# Antibody substitutions against ThiS

The target was thiamine biosynthesis protein ThiS from Bifidobacteriaceae.

Target sequence: MQIVVNGEIVEAQDGLTVAQLIAQRYGSDAGLGIAVAIGDDVLSRAQWESAVICDGNQIEILSAVQGG

Starting Fv, numbered sequentially along the heavy (H:) and light (L:) chains: VH: QVQLVQSGGEVKKPGASVKVSCKASGYTFTSYGISWVRQAPGQGLEWMGWIIPKSGKTNYEQKFQGRVTMTTDTSTGTAYMELRSLTSDDTAVYYCARIQYYLGNMVLGGGMDVWGQGTTVTVSS VL: DIQLTQSPDSLAVSLGERATINCKSSQSLYDEYFDVYALAWYQQKPGQPPKLLIYWADKRESGVPDRFSGSGSGTDFTLTISSLQAEDVAVYYCQQSVGSPFTFGGGTKVDIK

Modelled complex:
Amino acid sequence: MQIVVNGEIVEAQDGLTVAQLIAQRYGSDAGLGIAVAIGDDVLSRAQWESAVICDGNQIEILSAVQGG
Amino acid sequence: QVQLVQSGGEVKKPGASVKVSCKASGYTFTSYGISWVRQAPGQGLEWMGWIIPKSGKTNYEQKFQGRVTMTTDTSTGTAYMELRSLTSDDTAVYYCARIQYYLGNMVLGGGMDVWGQGTTVTVSS
Amino acid sequence: DIQLTQSPDSLAVSLGERATINCKSSQSLYDEYFDVYALAWYQQKPGQPPKLLIYWADKRESGVPDRFSGSGSGTDFTLTISSLQAEDVAVYYCQQSVGSPFTFGGGTKVDIK
């Protein structure tokens, strides 16, 4: 299926969850300070494992970056 | 270097208004929020509200709702806080501070990491 | 509103000894979207603005000495100065950003004994 992640078109396997997408992109420990939205809906961390990504979904991966 | 520089101290009479400026430099102004915090003499810190420069969206603490207006000028990278109907209880040092946000809402992921030097406002008859 | 209660109000510690400051919130400071505890610690010296020390309960801000550490979860949080230095004499504030309005603790004054 085709999805959009932070404005970039990405090929993804059918049945991919948000938890799997984040693990593929950032590794198993990369979730701290990251939030995910599908369209206008921001997901709680508890929703990541059950949120199945569908063809054409617009996904925003948000980083709460603390910087000097 | 990231920096917030505030306007100078002011002496006001009860019933007047004050407008404090906060000039940002060294970073992309529209990528962060601006929070305003005050501190009365010998007292702790009191959050007043925030503004998102990119959208103009604001969130005010309830006790200031109707008396405070927060604005920005993105062309100069400057934030403003105006407090109206001043009383002696408004005598304080007023700080601007940079803050992280997402999706047009203020979610504090990392605290207020850069602060202005403070602006002393004295309200006396 | 989320209340933050700091203890103690003041603390005197010998140079080189450990200082411990507690912050207790009236409700959990867990941010379910970012999976962090949205609690920060600030240091304020007389005549100066506050300075961020710790964010997300346990992350040290860039340029902050490693003698400063934060810990805790849920409603109970701690700032520790492992070996107090003369320049650490200040007032310390905790602050939450899980809910609006943002709120600060009442502050803890740290002095040299």

All structures were modeled, and the binding outcomes are predictions drawn from them rather than measurements.

## H:Leu103→Gln, H:Asp113→Ser, L:Tyr33→Ser and L:Phe34→Leu

Together, these substitutions in CDR-H3 and CDR-L1 were predicted to weaken binding. Neither this candidate nor the starting design could be placed reliably on the target, and no single change could be blamed. The starting design remained the reference, the best so far.

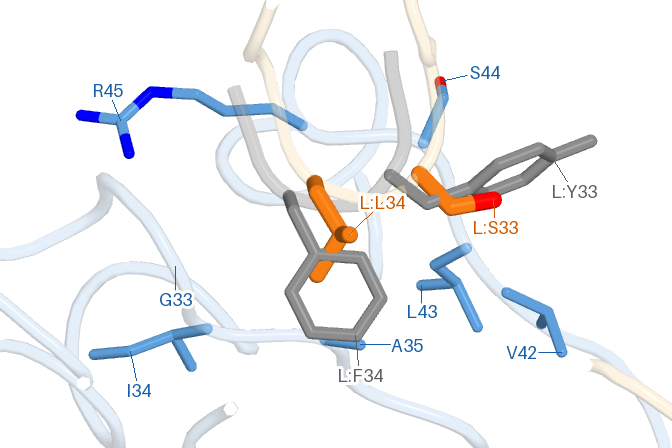
L:Tyr33→Ser and L:Phe34→Leu near target Gly33–Ala35 and Val42–Arg45, with old side chains gray, new ones orange and target residues blue. Each close-up shows one of several predicted models, with close polar atoms joined by dashes; the description keeps to bonds found in a majority of the models.

## L:Trp56→Glu

The predicted verdict on L:Trp56→Glu was reduced binding. A large aromatic ring in CDR-L2 gave way to an acid, but with both poses uncertain, no contact could explain the decline.

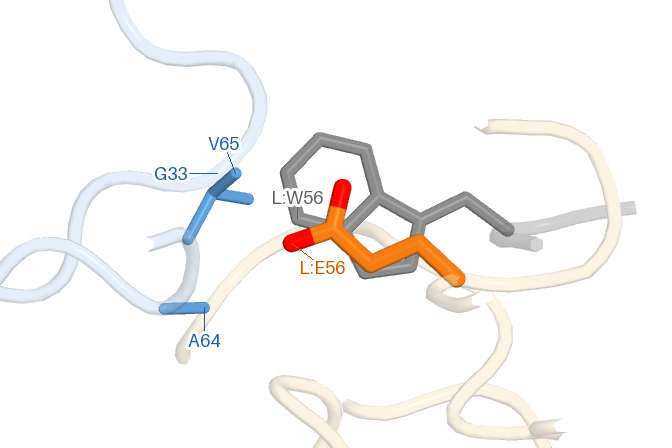
L:Trp56→Glu with target Gly33, Ala64 and Val65.

## H:Lys54→Tyr

The model suggested that H:Lys54→Tyr left affinity lower than before. This CDR-H2 substitution traded a positive charge for a ring, and the binding geometry remained unresolved.

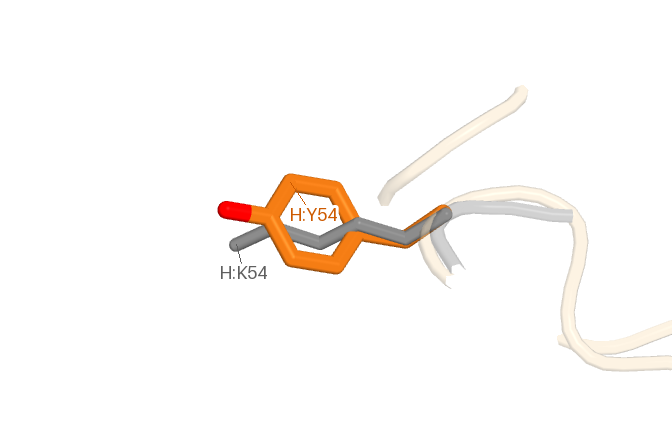
H:Lys54→Tyr, with the old binder laid onto the new pose and no target residue near enough to draw.

## L:Glu61→Phe

The computed effect of L:Glu61→Phe on binding was essentially null. Replacing this CDR-L2 acid with a hydrophobic ring did not settle the pose, and the reference stayed.

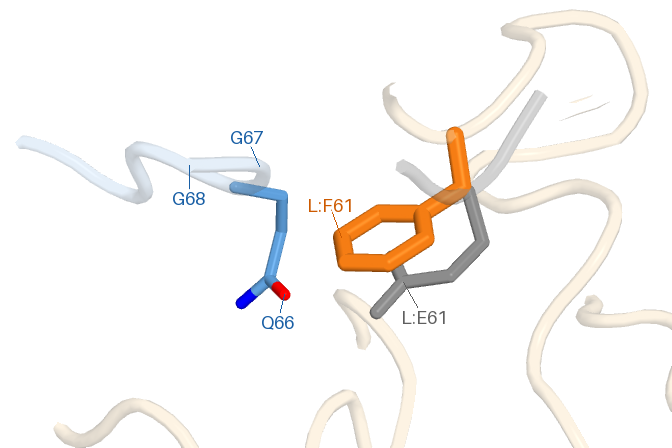
L:Glu61→Phe with target Gln66, Gly67 and Gly68.

## L:Tyr33→Ile

L:Tyr33→Ile was predicted to weaken binding to the target. Isoleucine offered CDR-L1 a branched hydrocarbon in place of a ring and hydroxyl, but neither model was dependable enough to show why that mattered.

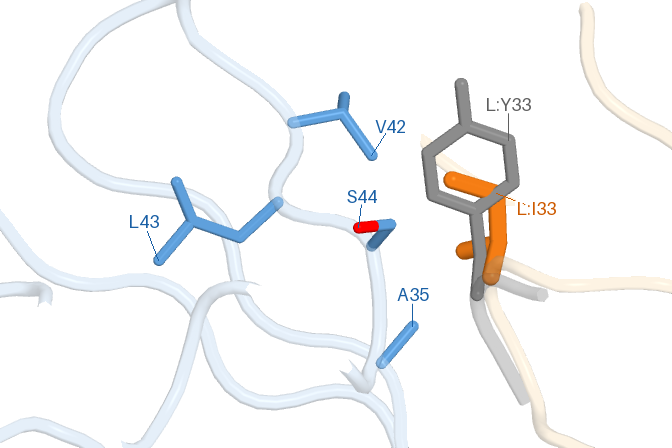
L:Tyr33→Ile with target Ala35, Val42, Leu43 and Ser44.

## L:Tyr55→Glu

For L:Tyr55→Glu, the predicted verdict was improved binding, and this candidate became the reference. The complex now adopted a credible pose, although the new glutamate, in the framework next to CDR-L2, made no consistent contact with the target. Its effect may therefore have been indirect.

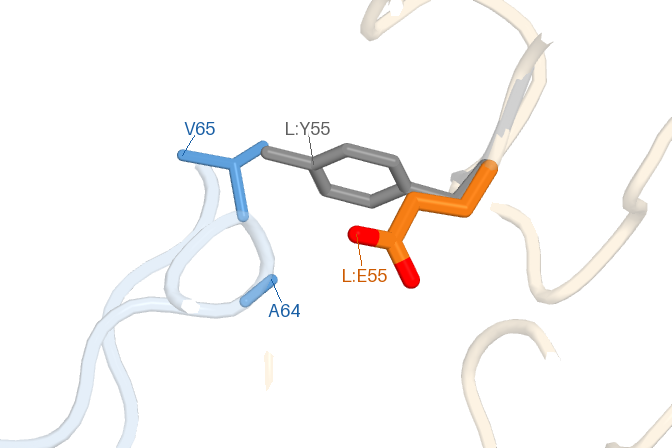
L:Tyr55→Glu near target Ala64 and Val65, with the old binder laid onto the new pose.

## H:Asn105→Glu

According to the model, H:Asn105→Glu lowered affinity. The CDR-H3 asparagine had no lasting hold on the target, yet with glutamate the whole pose became uncertain. The contacts did not account for this.

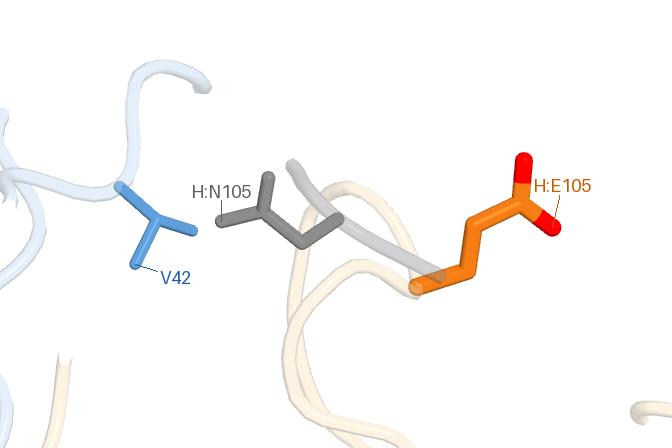
H:Asn105→Glu with target Val42.

## L:Trp56→Leu

The expected effect of L:Trp56→Leu on binding was neutral, so tryptophan stayed. It had rested against target Ala64 and hydrogen-bonded to that residue's backbone. Leucine lost the bond but touched Ala64 and Val65.

Elsewhere, H:Gln100 met target Gln66 and H:Tyr102 hydrogen-bonded to the backbone of target Ser63, while H:Leu108 left target Val42. Gains and losses may have balanced.

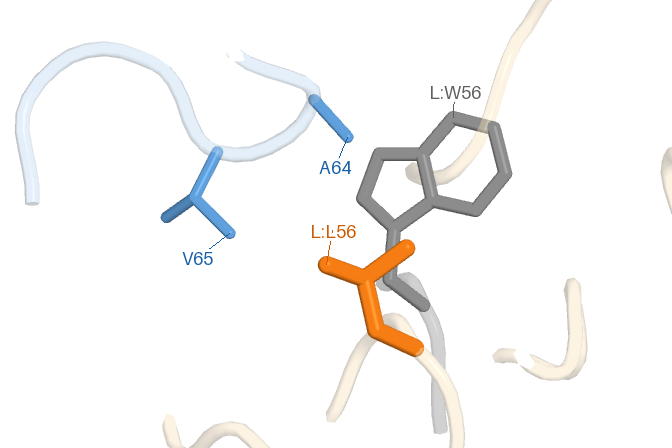
L:Trp56→Leu with target Ala64 and Val65.

## L:Tyr33→Leu

L:Tyr33→Leu was expected to weaken binding. In the reference, tyrosine lay across the target loop of Val42, Leu43 and Ser44; with leucine, the pose was no longer trustworthy. Since isoleucine had also fared worse, hydrophobicity alone seemed insufficient here.

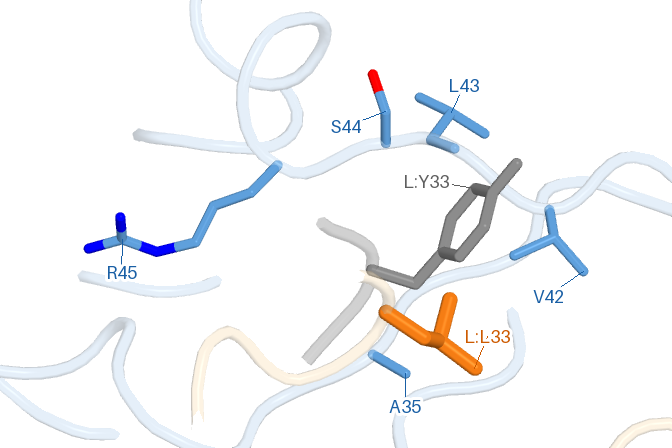
L:Tyr33→Leu with target Ala35 and Val42–Arg45.

## L:Tyr33→Ser

The computed verdict on L:Tyr33→Ser was greatly reduced binding, again without a reliable pose. Serine retained a hydroxyl but had little bulk to lay against target Val42–Ser44. Taken together, the three replacements suggested that this loop needed tyrosine's broad, flat ring.

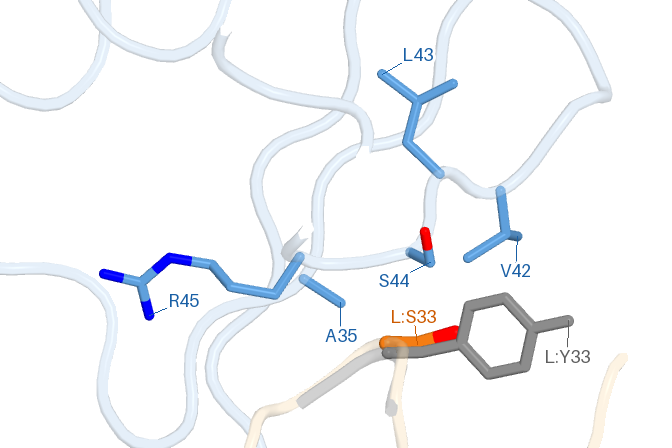
L:Tyr33→Ser with target Ala35 and Val42–Arg45.

## L:Phe34→Met

The model put affinity higher after L:Phe34→Met, which was carried into the reference. Phenylalanine had touched target Gly33, Ile34, Ala35, Leu62 and Ala64. Methionine kept the contacts with Gly33 and Leu62, preserved a hydrogen bond between its backbone and that of Gly33, and gained one from its backbone to target Arg45. H:Leu108 lost contact with target Val42.

The interface thus improved despite less packing, perhaps because the flexible side chain let CDR-L1 settle into better hydrogen-bonding geometry.

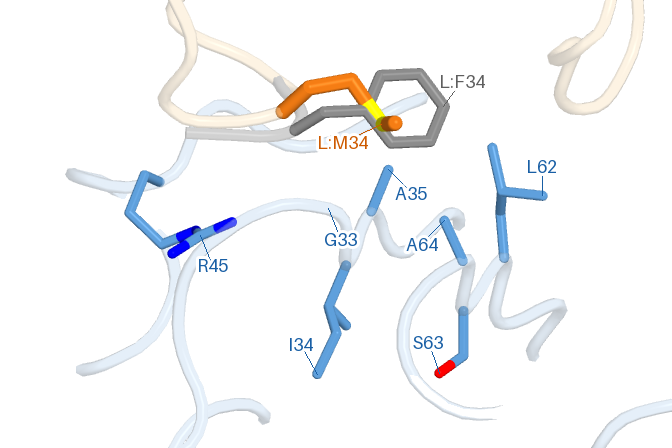
L:Phe34→Met with target Gly33–Ala35, Arg45 and Leu62–Ala64.

## L:Asp35→Trp

The predicted effect of L:Asp35→Trp on binding was strongly unfavorable. This CDR-L1 aspartate had touched target Leu32 and formed a salt bridge with Arg45, in a target helix. Tryptophan still leaned on Arg45 but lost Leu32 and could not pair with the positive charge, which was probably costly.

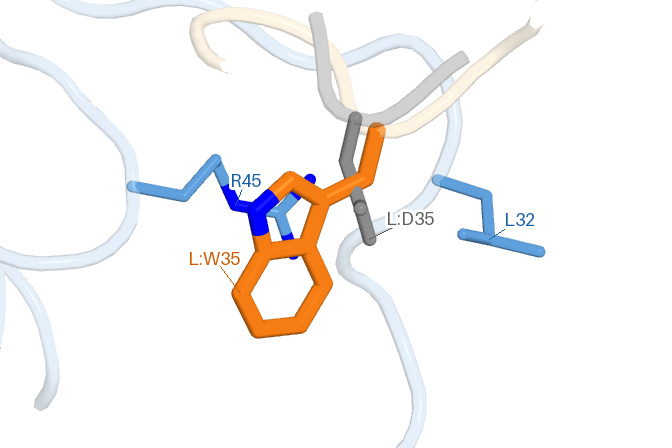
L:Asp35→Trp with target Leu32 and Arg45.

## L:Met34→Trp

L:Met34→Trp was predicted to weaken binding sharply, and the pose became unreliable. Methionine had fitted against target Gly33 and Leu62 while its backbone bonded to Gly33 and Arg45. The site had accommodated phenylalanine less well, so the still larger, rigid indole plausibly exceeded the available room.

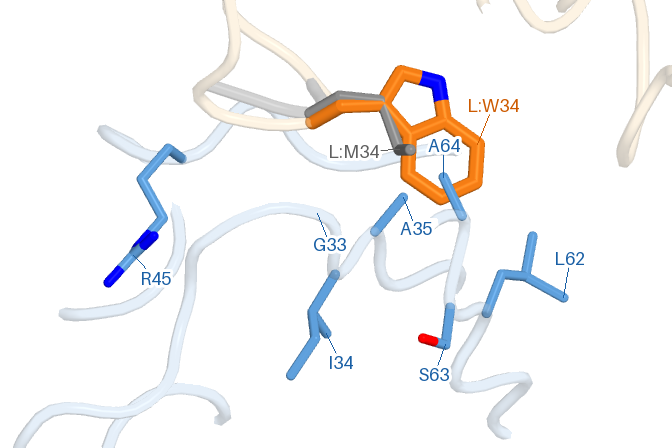
L:Met34→Trp with target Gly33–Ala35, Arg45 and Leu62–Ala64.

## H:Tyr101→Thr, H:Leu103→Ser, L:Asp35→Asn and L:Val36→Tyr

The modeled verdict on this combination was much poorer binding, with no dependable placement on the target. In the reference, H:Tyr101 had covered target Leu62 and Ala64. H:Leu103 had reached across target Ala35, Val36, Ala37, Glu60 and Leu62, all in strands, and to Val42. Small polar replacements would be expected to cover this largely hydrophobic surface poorly.

Meanwhile, L:Asn35 lacked the charge for the salt bridge to target Arg45, and L:Tyr36 added bulk where valine had met target Leu32. Any of these changes could have contributed.

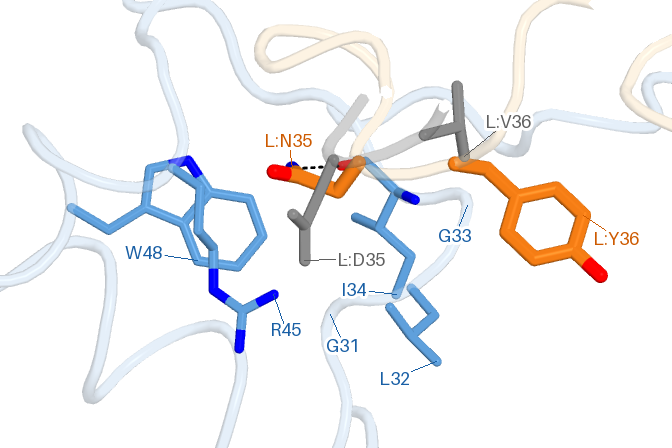
L:Asp35→Asn and L:Val36→Tyr with target Gly31–Ile34, Arg45 and Trp48.

## L:Trp56→Asn

The model suggested that L:Trp56→Asn left affinity about where it was, and it was not adopted. Tryptophan had been touching target Gly33 and Ala64, whereas asparagine made no persistent contact. L:Asp35 also slipped away from target Leu32.

As with leucine, the ring appeared dispensable. The earlier decline with glutamate might have reflected its charge, though that comparison involved a different reference.

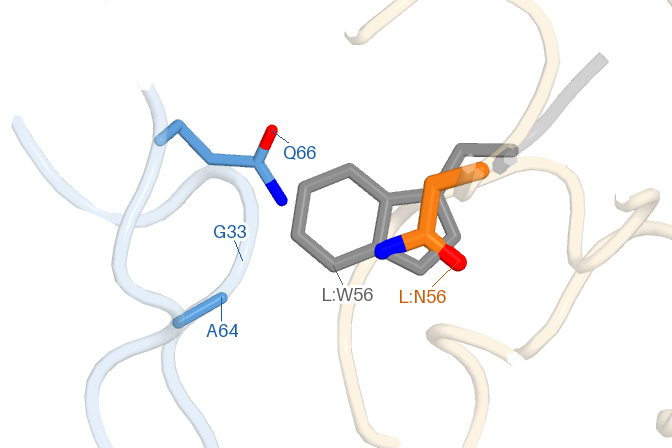
L:Trp56→Asn with target Gly33, Ala64 and Gln66.

## L:Asp35→Tyr

The computed effect of L:Asp35→Tyr on binding was markedly unfavorable. Tyrosine still touched target Leu32 and Arg45, but the salt bridge was gone. L:Glu32 also lost contact with target Ser44, and L:Val36 with target Leu32.

Both aromatic replacements had now fared badly while still touching Arg45. Packing apparently could not replace the charge pair, although added bulk may also have disturbed the loop.

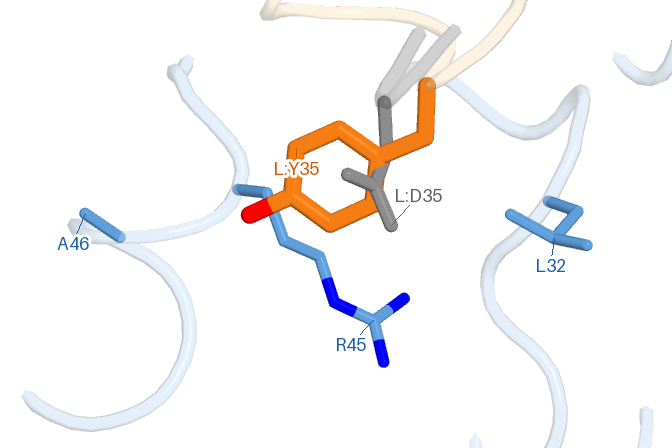
L:Asp35→Tyr with target Leu32, Arg45 and Ala46.

## L:Glu32→Lys

L:Glu32→Lys was predicted to strengthen binding, and this candidate became the reference. Like glutamate, lysine lay against target Ser44 and made a main-chain hydrogen bond with the backbone of target Arg45, an interaction open to either side chain. Nearby, L:Asp35 lost its contact with target Leu32. These contacts did not explain the benefit of reversing the charge in CDR-L1.

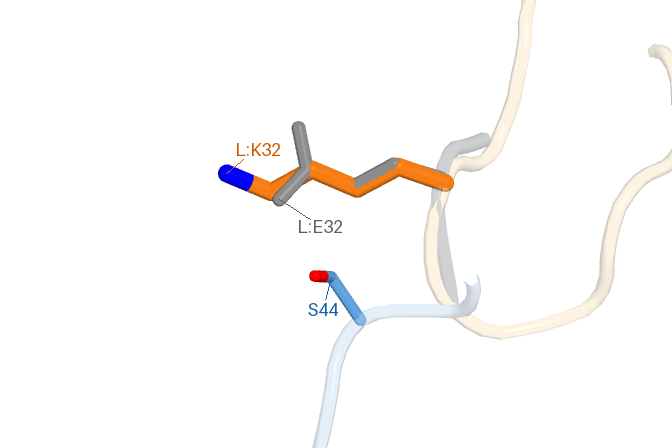
L:Glu32→Lys with target Ser44.

## H:Ile99→Asn, H:Tyr101→Phe, H:Gly104→Ala and L:Glu55→Tyr

The predicted verdict on these substitutions was improved binding, and all were kept. In CDR-H3, H:Phe101 preserved tyrosine's contacts with target Leu62 and Ala64 without the hydroxyl. H:Ala104 reached target Asp40, which glycine had not. Neither H:99 nor L:55 engaged the target consistently before or after. L:Asp35 regained target Leu32 as L:Val36 lost it.

No single substitution could be credited. Notably, restoring L:Tyr55 showed that the once helpful glutamate was not required in this background.

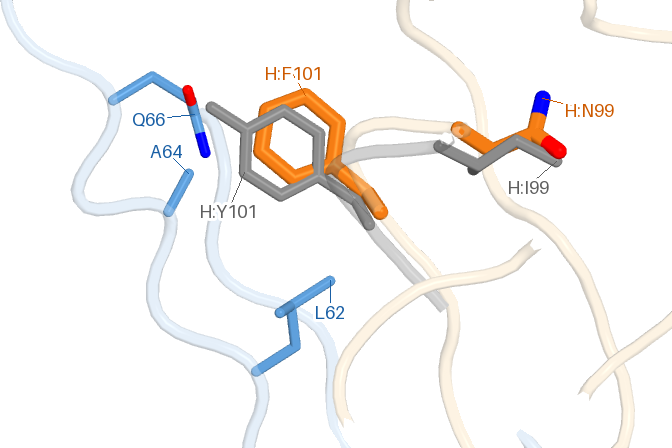
H:Ile99→Asn and H:Tyr101→Phe with target Leu62, Ala64 and Gln66.

## The resulting design

That last candidate was the best overall, with a confidently modeled interface and predicted binding far better than at the start. It carried H:Ile99→Asn, H:Tyr101→Phe, H:Gly104→Ala, L:Glu32→Lys and L:Phe34→Met.

Final sequence: VH: QVQLVQSGGEVKKPGASVKVSCKASGYTFTSYGISWVRQAPGQGLEWMGWIIPKSGKTNYEQKFQGRVTMTTDTSTGTAYMELRSLTSDDTAVYYCARNQFYLANMVLGGGMDVWGQGTTVTVSS VL: DIQLTQSPDSLAVSLGERATINCKSSQSLYDKYMDVYALAWYQQKPGQPPKLLIYWADKRESGVPDRFSGSGSGTDFTLTISSLQAEDVAVYYCQQSVGSPFTFGGGTKVDIK

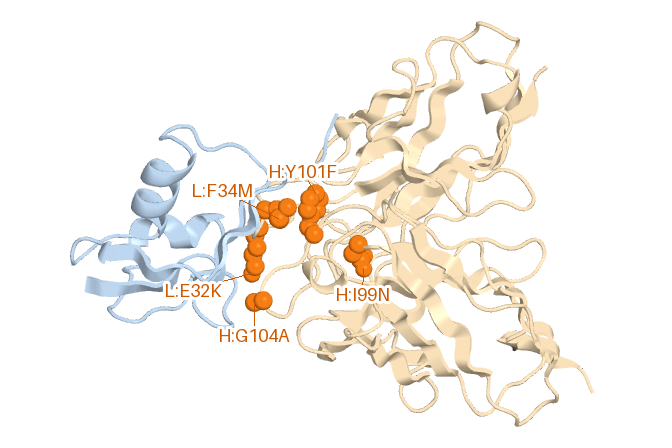
The whole final complex, with the target pale blue, the binder pale orange and side chains that differ from the start as orange spheres.

## What the target wants from a binder

The clearest predicted preferences lay in CDR-L1. They favored tyrosine at L:33 across target Val42–Ser44, flexible methionine at L:34 against target Gly33 and Leu62, and aspartate at L:35 paired with target Arg45. Lysine was preferred to glutamate at L:32. Backbone hydrogen bonds to target Gly33 and Arg45 accompanied this side-chain fit.

CDR-H3 supplied hydrophobic cover in the favored design: H:Phe101 on target Leu62 and Ala64, H:Leu103 across the strands bearing Ala35–Ala37, Glu60 and Leu62, H:Ala104 by Asp40, and H:Met106 on Val42. None of these was tested alone, so the preferences there were less certain. L:56 touched the target but tolerated leucine or asparagine.

The predictions argued against aliphatic or small residues at L:33, tryptophan at L:34, and aromatic replacements for L:Asp35. With less structural explanation, they also disfavored glutamate at H:105 or L:56 and tyrosine at H:54.